# A nanobody against rat CD59

The site on the LY6/UPAR domain of rat CD59 poses a problem of mixed chemistry. Acidic side chains and exposed backbone groups lie among leucines and aromatic rings, so a binder must cover nonpolar surface while replacing the hydrogen bonds that polar groups made with water. All structures and binding effects here were predicted by computation, and none was measured.

Target: LRCYNCLDPVSSCKTNSTCSPNLDACLVAVSGKQVYQQCWRFSDCNAKFILSRLEIANVQYRCCQADLCNKSFEDKPNNGAISLLGKT

Starting nanobody: QVQLQESGGGLVQAGGSLRLSCAASGTVSLIHYVGWYRQAPGKERELVAGILRLGLSEYADSVKSRFTISRDNAKNTVYLQMNSLKPEDTAVYYCAARLRDSPEIKYWGQGTQVTVSS

Here is the predicted structure of the unmutated complex.
Amino acid sequence: LRCYNCLDPVSSCKTNSTCSPNLDACLVAVSGKQVYQQCWRFSDCNAKFILSRLEIANVQYRCCQADLCNKSFEDKPNNGAISLLGKT
Amino acid sequence: QVQLQESGGGLVQAGGSLRLSCAASGTVSLIHYVGWYRQAPGKERELVAGILRLGLSEYADSVKSRFTISRDNAKNTVYLQMNSLKPEDTAVYYCAARLRDSPEIKYWGQGTQVTVSS
């Protein structure tokens, strides 16, 4: 699985990586104007864990299970990827 | 108010290694993200690597497997270990920090020159 992998909260993300075997999802998380994109464990796709790992106070998020599916929060994946959406 | 001081730059042969340091002072408990950026003459500044306070990190594709970002929270210092250096890595390297409640403001260091000779 490949995901976009960025923590600089203002820039558009151009970097992607192959996830470790234990990370079976891609995360896109938004807190205010900040966007976070990471390989993620799908079972950890919940607000409490995301807030603690990203060290943020609020979040809207999507986890999805297709290559590069976490490009933006607003754009839904077109490839039929399984996804989980949430917010605080 | 955060001040950043880079050190560790210099001249190195291709294939060599350098370790850059970014020491932070001021309200360091508010730092959320620290990133290393580089700018070669005539090119735009680009992200090299970044790290959150608890260690979650990111890397530019051009430096993956060769560079490692790390932090020592007791010293309020972030490091960039650069291995297998190439002439293409020649640039001024800057560290920058973002605070938890002010993500639109980056606090920049003065930069340190890294020159990789063939």

Numbering is sequential along each chain, without an antibody scheme. Each step made substitutions in the parent sequence, the best nanobody up to that point, and was compared with it.

## CDR1 and the target's Tyr36

The first step, Leu30Ser with His32Arg, was predicted to weaken binding. Position 30 made no lasting contact in either form. Arg32, like the histidine, lay against the target's Tyr36 and hydrogen-bonded to the backbone of target Leu54, so the contacts did not explain the loss.

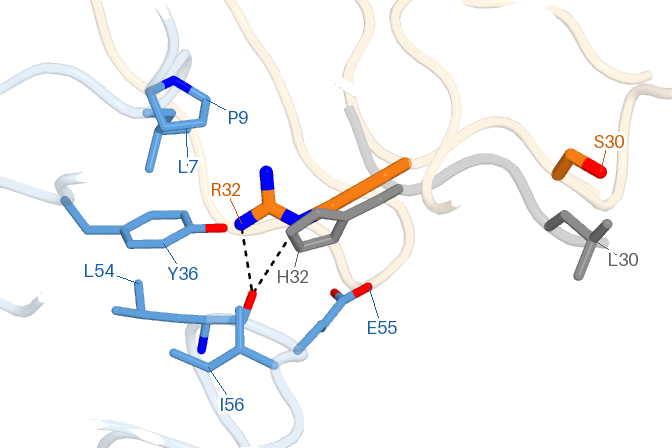
His32Arg and Leu30Ser near target Tyr36 and Leu54, with old side chains gray, new ones orange and target residues blue. Here and below, any dashes link polar atoms that lie close in one sampled model; the text goes by what most predictions agree on, which may be fewer bonds.

## CDR2 and the target's Leu7 and Glu55

With Arg53Asn, Glu58Val and Arg98Lys, the modelled interaction got stronger. Asn53 exchanged a salt bridge to the target's Glu55 for a neutral hydrogen bond and kept its backbone bond. Val58 gave up hydrogen bonds to the backbone of target Leu7 and Asp8, but packed along Asn5, Cys6 and Leu7. In CDR3, Lys98 preserved the salt bridge to target Asp8 and added contact with Pro9. No substitution could be credited alone, and all three entered the parent sequence.

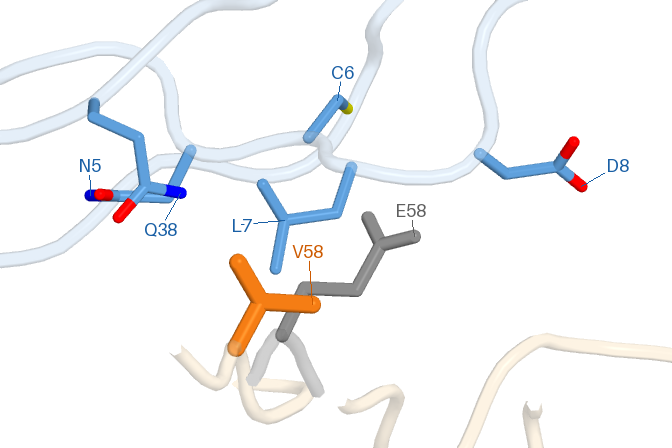
Glu58Val beside target Asn5, Cys6, Leu7 and Asp8.

Leu52Met, Val58Tyr and Pro103Tyr were strongly disfavored by the calculation, which found no reliable binding arrangement. Leu52 had rested on the target's Leu7 and Leu54, and Pro103 of CDR3 on its Gln34. Longer or bulkier side chains may have spoiled that fit.

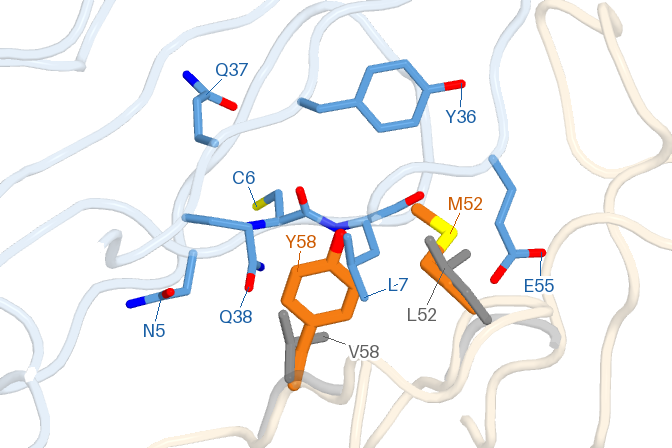
Val58Tyr and Leu52Met, laid onto the parent's pose, near target Leu7, Tyr36 and Gln38.

Tyr33Phe with Asn53Leu scored far below the parent sequence. In CDR1, Phe33 still covered target Leu7 and Asp8. Leu53 kept the backbone bond to target Glu55, but its hydrocarbon side chain could not replace the amide's hydrogen bond, a plausible cost. The binder's Leu56 also lost contact with target Gln38.

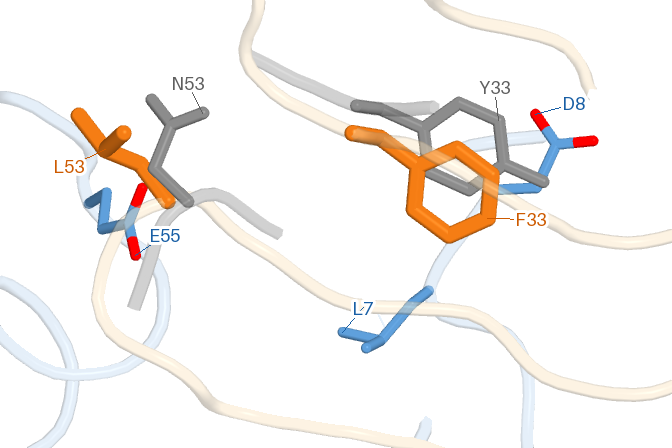
Tyr33Phe and Asn53Leu with target Leu7, Asp8 and Glu55.

Leu52Tyr, Val58Leu and Tyr59Phe were predicted to weaken binding greatly, and the complex could not be placed with confidence. Tyr59 had only grazed target Thr15, so crowding around target Leu7 by the enlarged residues 52 and 58 seemed the likelier cause.

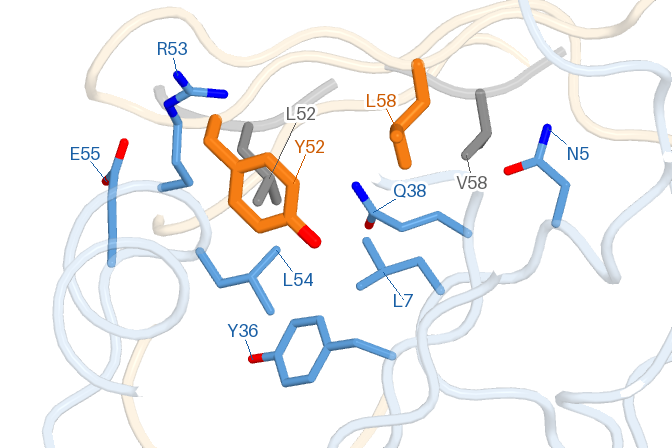
Leu52Tyr and Val58Leu near target Leu7, Tyr36 and Leu54.

## The rim and its neighboring contacts

The modelled interface improved with Tyr59Met and Ser102Leu, and both were carried forward. Met59 brushed target Thr15 as the tyrosine had, while position 102 in CDR3 stayed without a stable partner. Target Asp8 actually lost its contact with the binder's Tyr33 and its hydrogen bond to framework Tyr37. The contacts offered no reason for the gain.

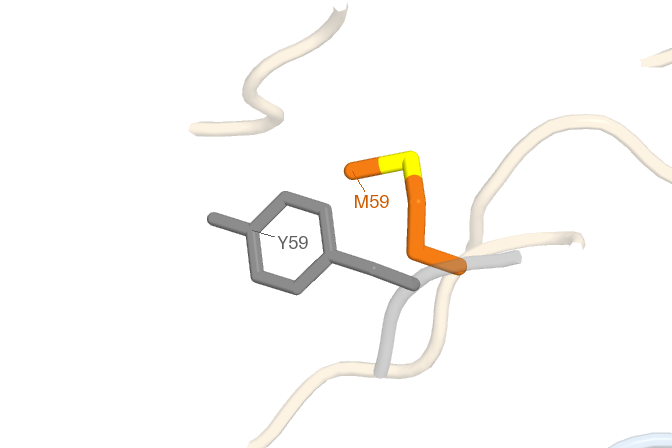
Tyr59Met, with no target residue close enough to be drawn.

Tyr33Asp, Met59Ile and Glu104Ile made the modelled interaction far weaker, leaving no dependable pose. Residues 59 and 104 had been marginal, near target Thr15 and Gln34 respectively. Asp33, however, removed a ring from target Leu7 and brought negative charge toward target Asp8, which made it the chemical suspect.

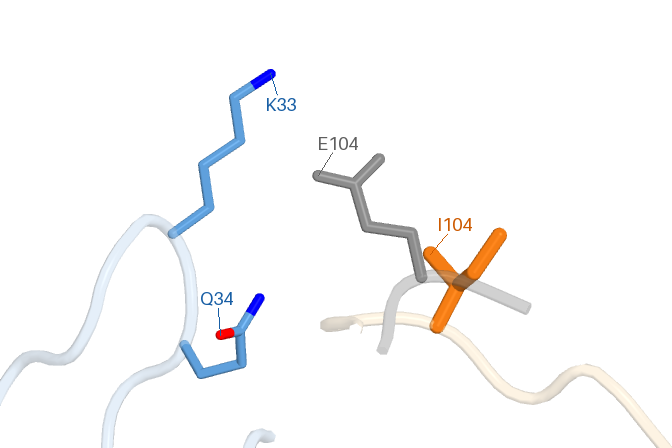
Glu104Ile, laid onto the parent's pose, near target Lys33 and Gln34.

Leu54Met, Val58Phe and Lys98Ser scored far below the parent sequence, and the binder's position became uncertain. Its Leu54 had packed against target Glu55, and Lys98 had held target Asp8 by both charge and backbone. Serine is too short and uncharged to do the same, though the other substitutions could also have been responsible.

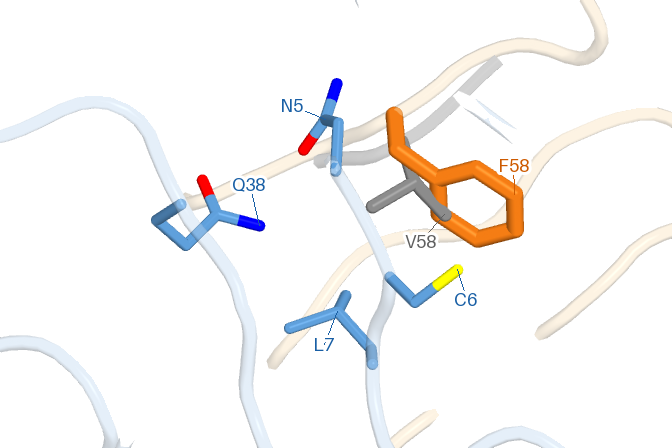
Val58Phe, laid onto the parent's pose, near target Asn5, Cys6, Leu7 and Gln38.

His32Ile with Pro103Leu caused a large deterioration of the modelled interface. His32 had packed on target Tyr36 and Glu55 and hydrogen-bonded to the backbone of target Leu54 and Glu55. Ile32 retained only the packing on Glu55, whereas Leu103 still reached target Gln34. New salt bridges, from binder Asp61 to target Arg2 and binder Lys106 to target Asp8, apparently did not compensate.

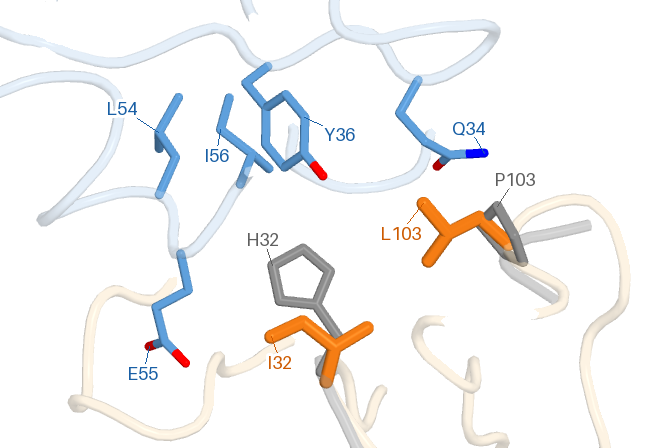
His32Ile and Pro103Leu near target Gln34, Tyr36, Leu54 and Glu55.

Ser57Tyr with Lys106Met left predicted binding essentially unchanged and was not kept. Tyr57, like the serine, only skimmed target Asn5, Leu7 and Gln38, and Met106 lost a faint contact with target Val10. The added ring apparently found little to cover.

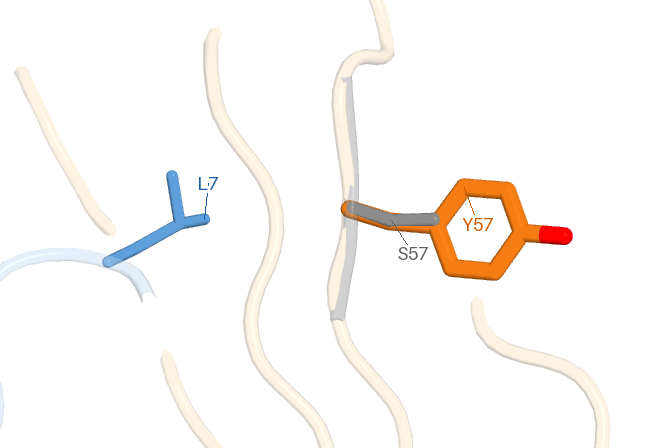
Ser57Tyr beside target Leu7.

## The face bearing the target's Gln38 and Glu55

Asn53Asp, Leu56Phe and Ser57Thr were heavily disfavored by the calculation, and no convincing complex emerged. Asp53 replaced a hydrogen-bond donor with a like charge beside target Glu55, probably causing repulsion. Phe56 also added bulk where leucine had fitted against target Gln38 and Arg53.

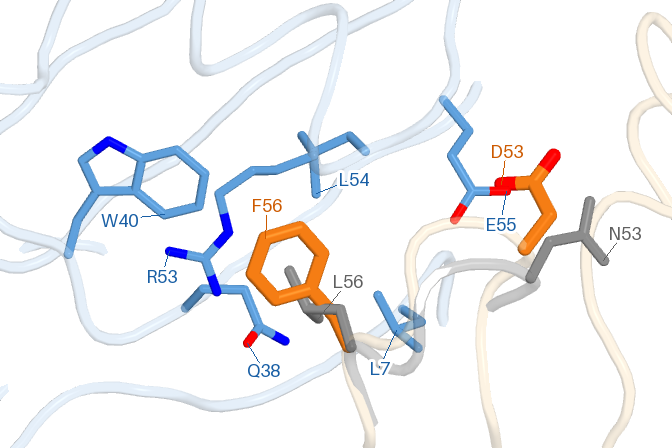
Leu56Phe and Asn53Asp, laid onto the parent's pose, near target Gln38, Trp40, Arg53 and Glu55.

His32Leu with Pro103Lys was predicted to weaken binding sharply, again without a trustworthy pose. Leucine could not supply the histidine's hydrogen bonds to the target backbone, and lysine removed the rigid proline next to target Gln34. Either might have mattered.

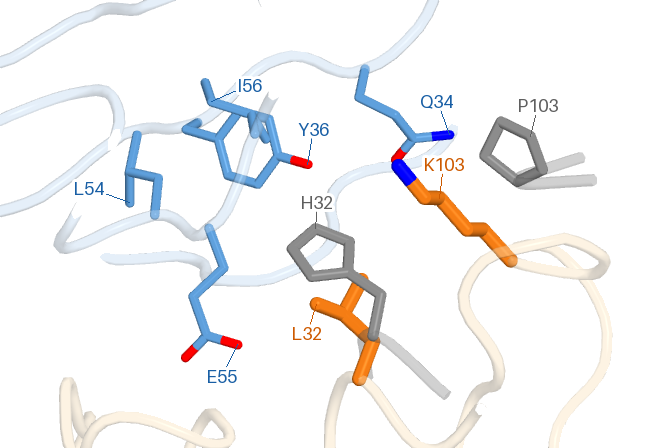
His32Leu and Pro103Lys near target Gln34, Tyr36 and Glu55.

Under Leu56His and Met59Gln, the modelled interaction got much weaker. His56 kept the packing on target Gln38 and Arg53 and even added a hydrogen bond to Gln38, while Gln59 left target Thr15. Meanwhile, target Glu55 lost its packing with the binder's His32 and Asn53, and its bond to the Asn53 side chain. A local gain may thus have come at the expense of the neighboring contacts.

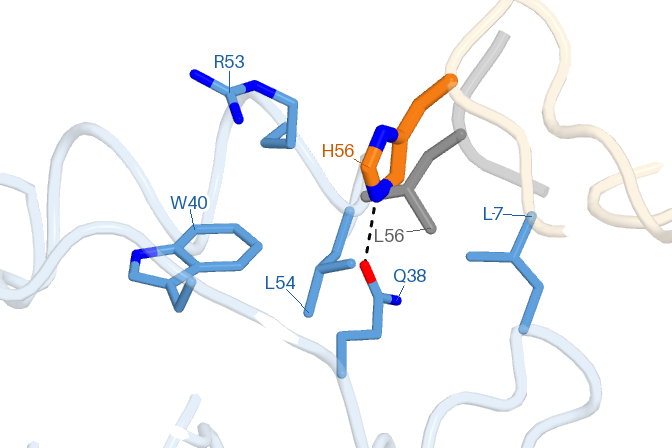
Leu56His beside target Gln38, Trp40 and Arg53.

His32Met with Met59His scored well below the parent sequence, a large drop. Met32 only grazed target Pro9, Gln34 and Tyr36 and made no bonds to the target backbone. His59 lay loosely near target Asn5. Losing the histidine's combination of packing and hydrogen bonding at position 32 was the more evident cost.

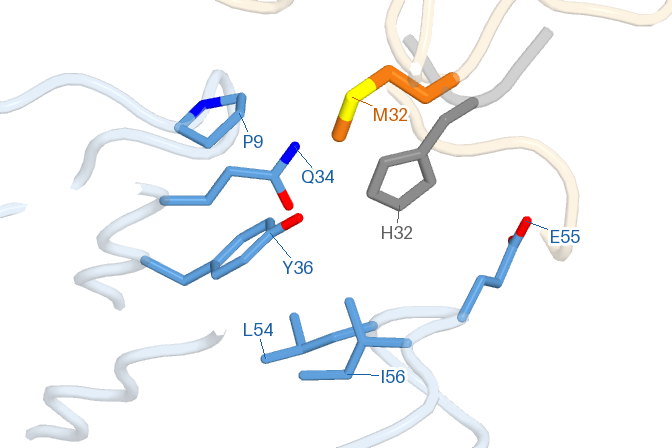
His32Met near target Pro9, Gln34, Tyr36 and Glu55.

## The backbone around the target's Cys6

Val58Glu with Glu104Asp was favored by the calculation and became the parent sequence. The restored Glu58 packed on target Cys6 and Leu7 and accepted a hydrogen bond from the Leu7 backbone, which valine could not do. Asp104 withdrew from target Gln34. The binder's Ser57 gained a backbone bond to target Asn5, and its Leu56 reached target Leu54. Valine had therefore not been essential, although the glutamate's own contribution was not isolated.

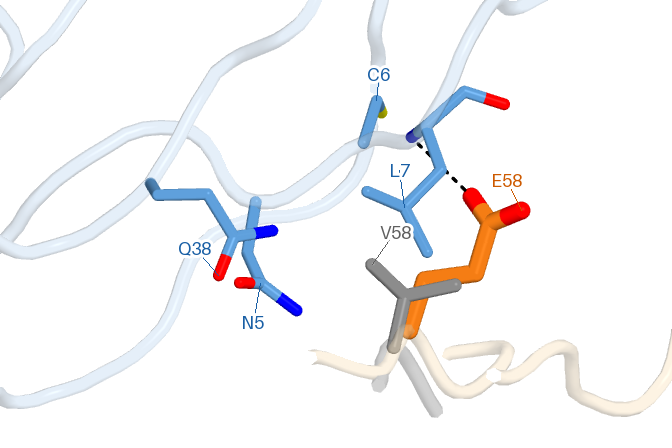
Val58Glu beside target Asn5, Cys6 and Leu7.

With Leu54Asn and Glu58Met, the modelled interface deteriorated severely and no pose was well defined. Asn54 reduced the nonpolar surface available to target Glu55, and Met58 lacked the carboxylate that had bonded to the target's Leu7 backbone. Both losses were plausible causes.

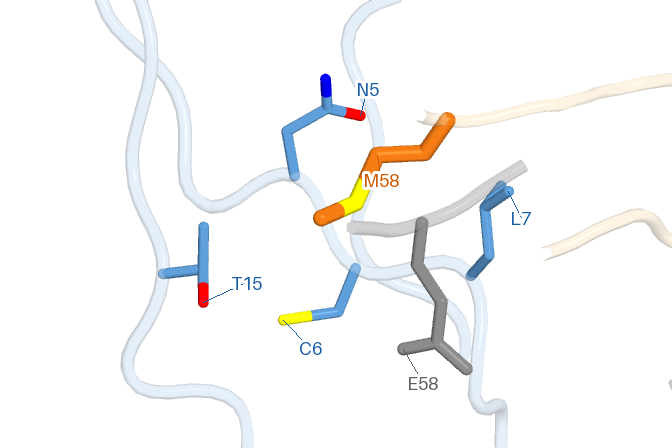
Glu58Met near target Asn5, Cys6, Leu7 and Thr15.

## What the target asks of a binder

The best design carried Arg53Asn, Tyr59Met, Arg98Lys, Ser102Leu and Glu104Asp. It scored far above the starting nanobody, and its interface was predicted with confidence.

Final nanobody: QVQLQESGGGLVQAGGSLRLSCAASGTVSLIHYVGWYRQAPGKERELVAGILNLGLSEMADSVKSRFTISRDNAKNTVYLQMNSLKPEDTAVYYCAAKLRDLPDIKYWGQGTQVTVSS

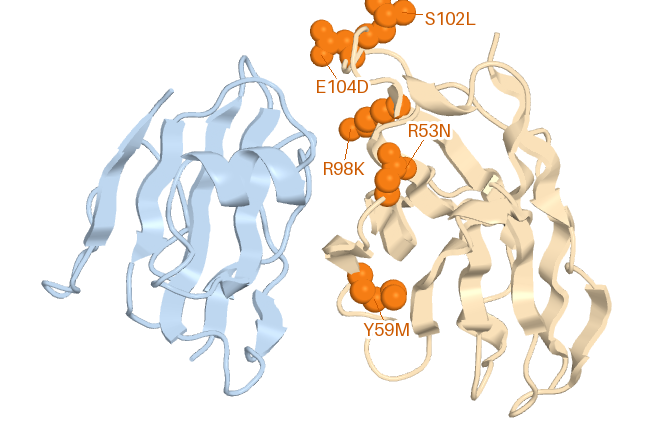
The final complex, with the target pale blue, the binder pale orange and side chains that differ from the start as orange spheres.

The predictions favored nonpolar cover for the target's Leu7 and Leu54, supplied by the binder's Tyr33, Leu52 and Leu56. Around target Glu55, they favored histidine at binder position 32, an amide donor at 53, leucine at 54 and the positive charge of Arg100. Target Asp8 was paired with Lys98 and target Gln34 with Pro103, while Glu58 and framework Lys64 bonded to the target backbone at Leu7 and Asn16 respectively.

The calculations argued against replacing His32, putting acids at 33 or 53, removing the charge at 98, or using aromatic residues at 52, 56 or 58. Because substitutions always came in groups, these preferences remain inferences. Overall, the predictions favored snug packing and satisfied backbone groups over added bulk.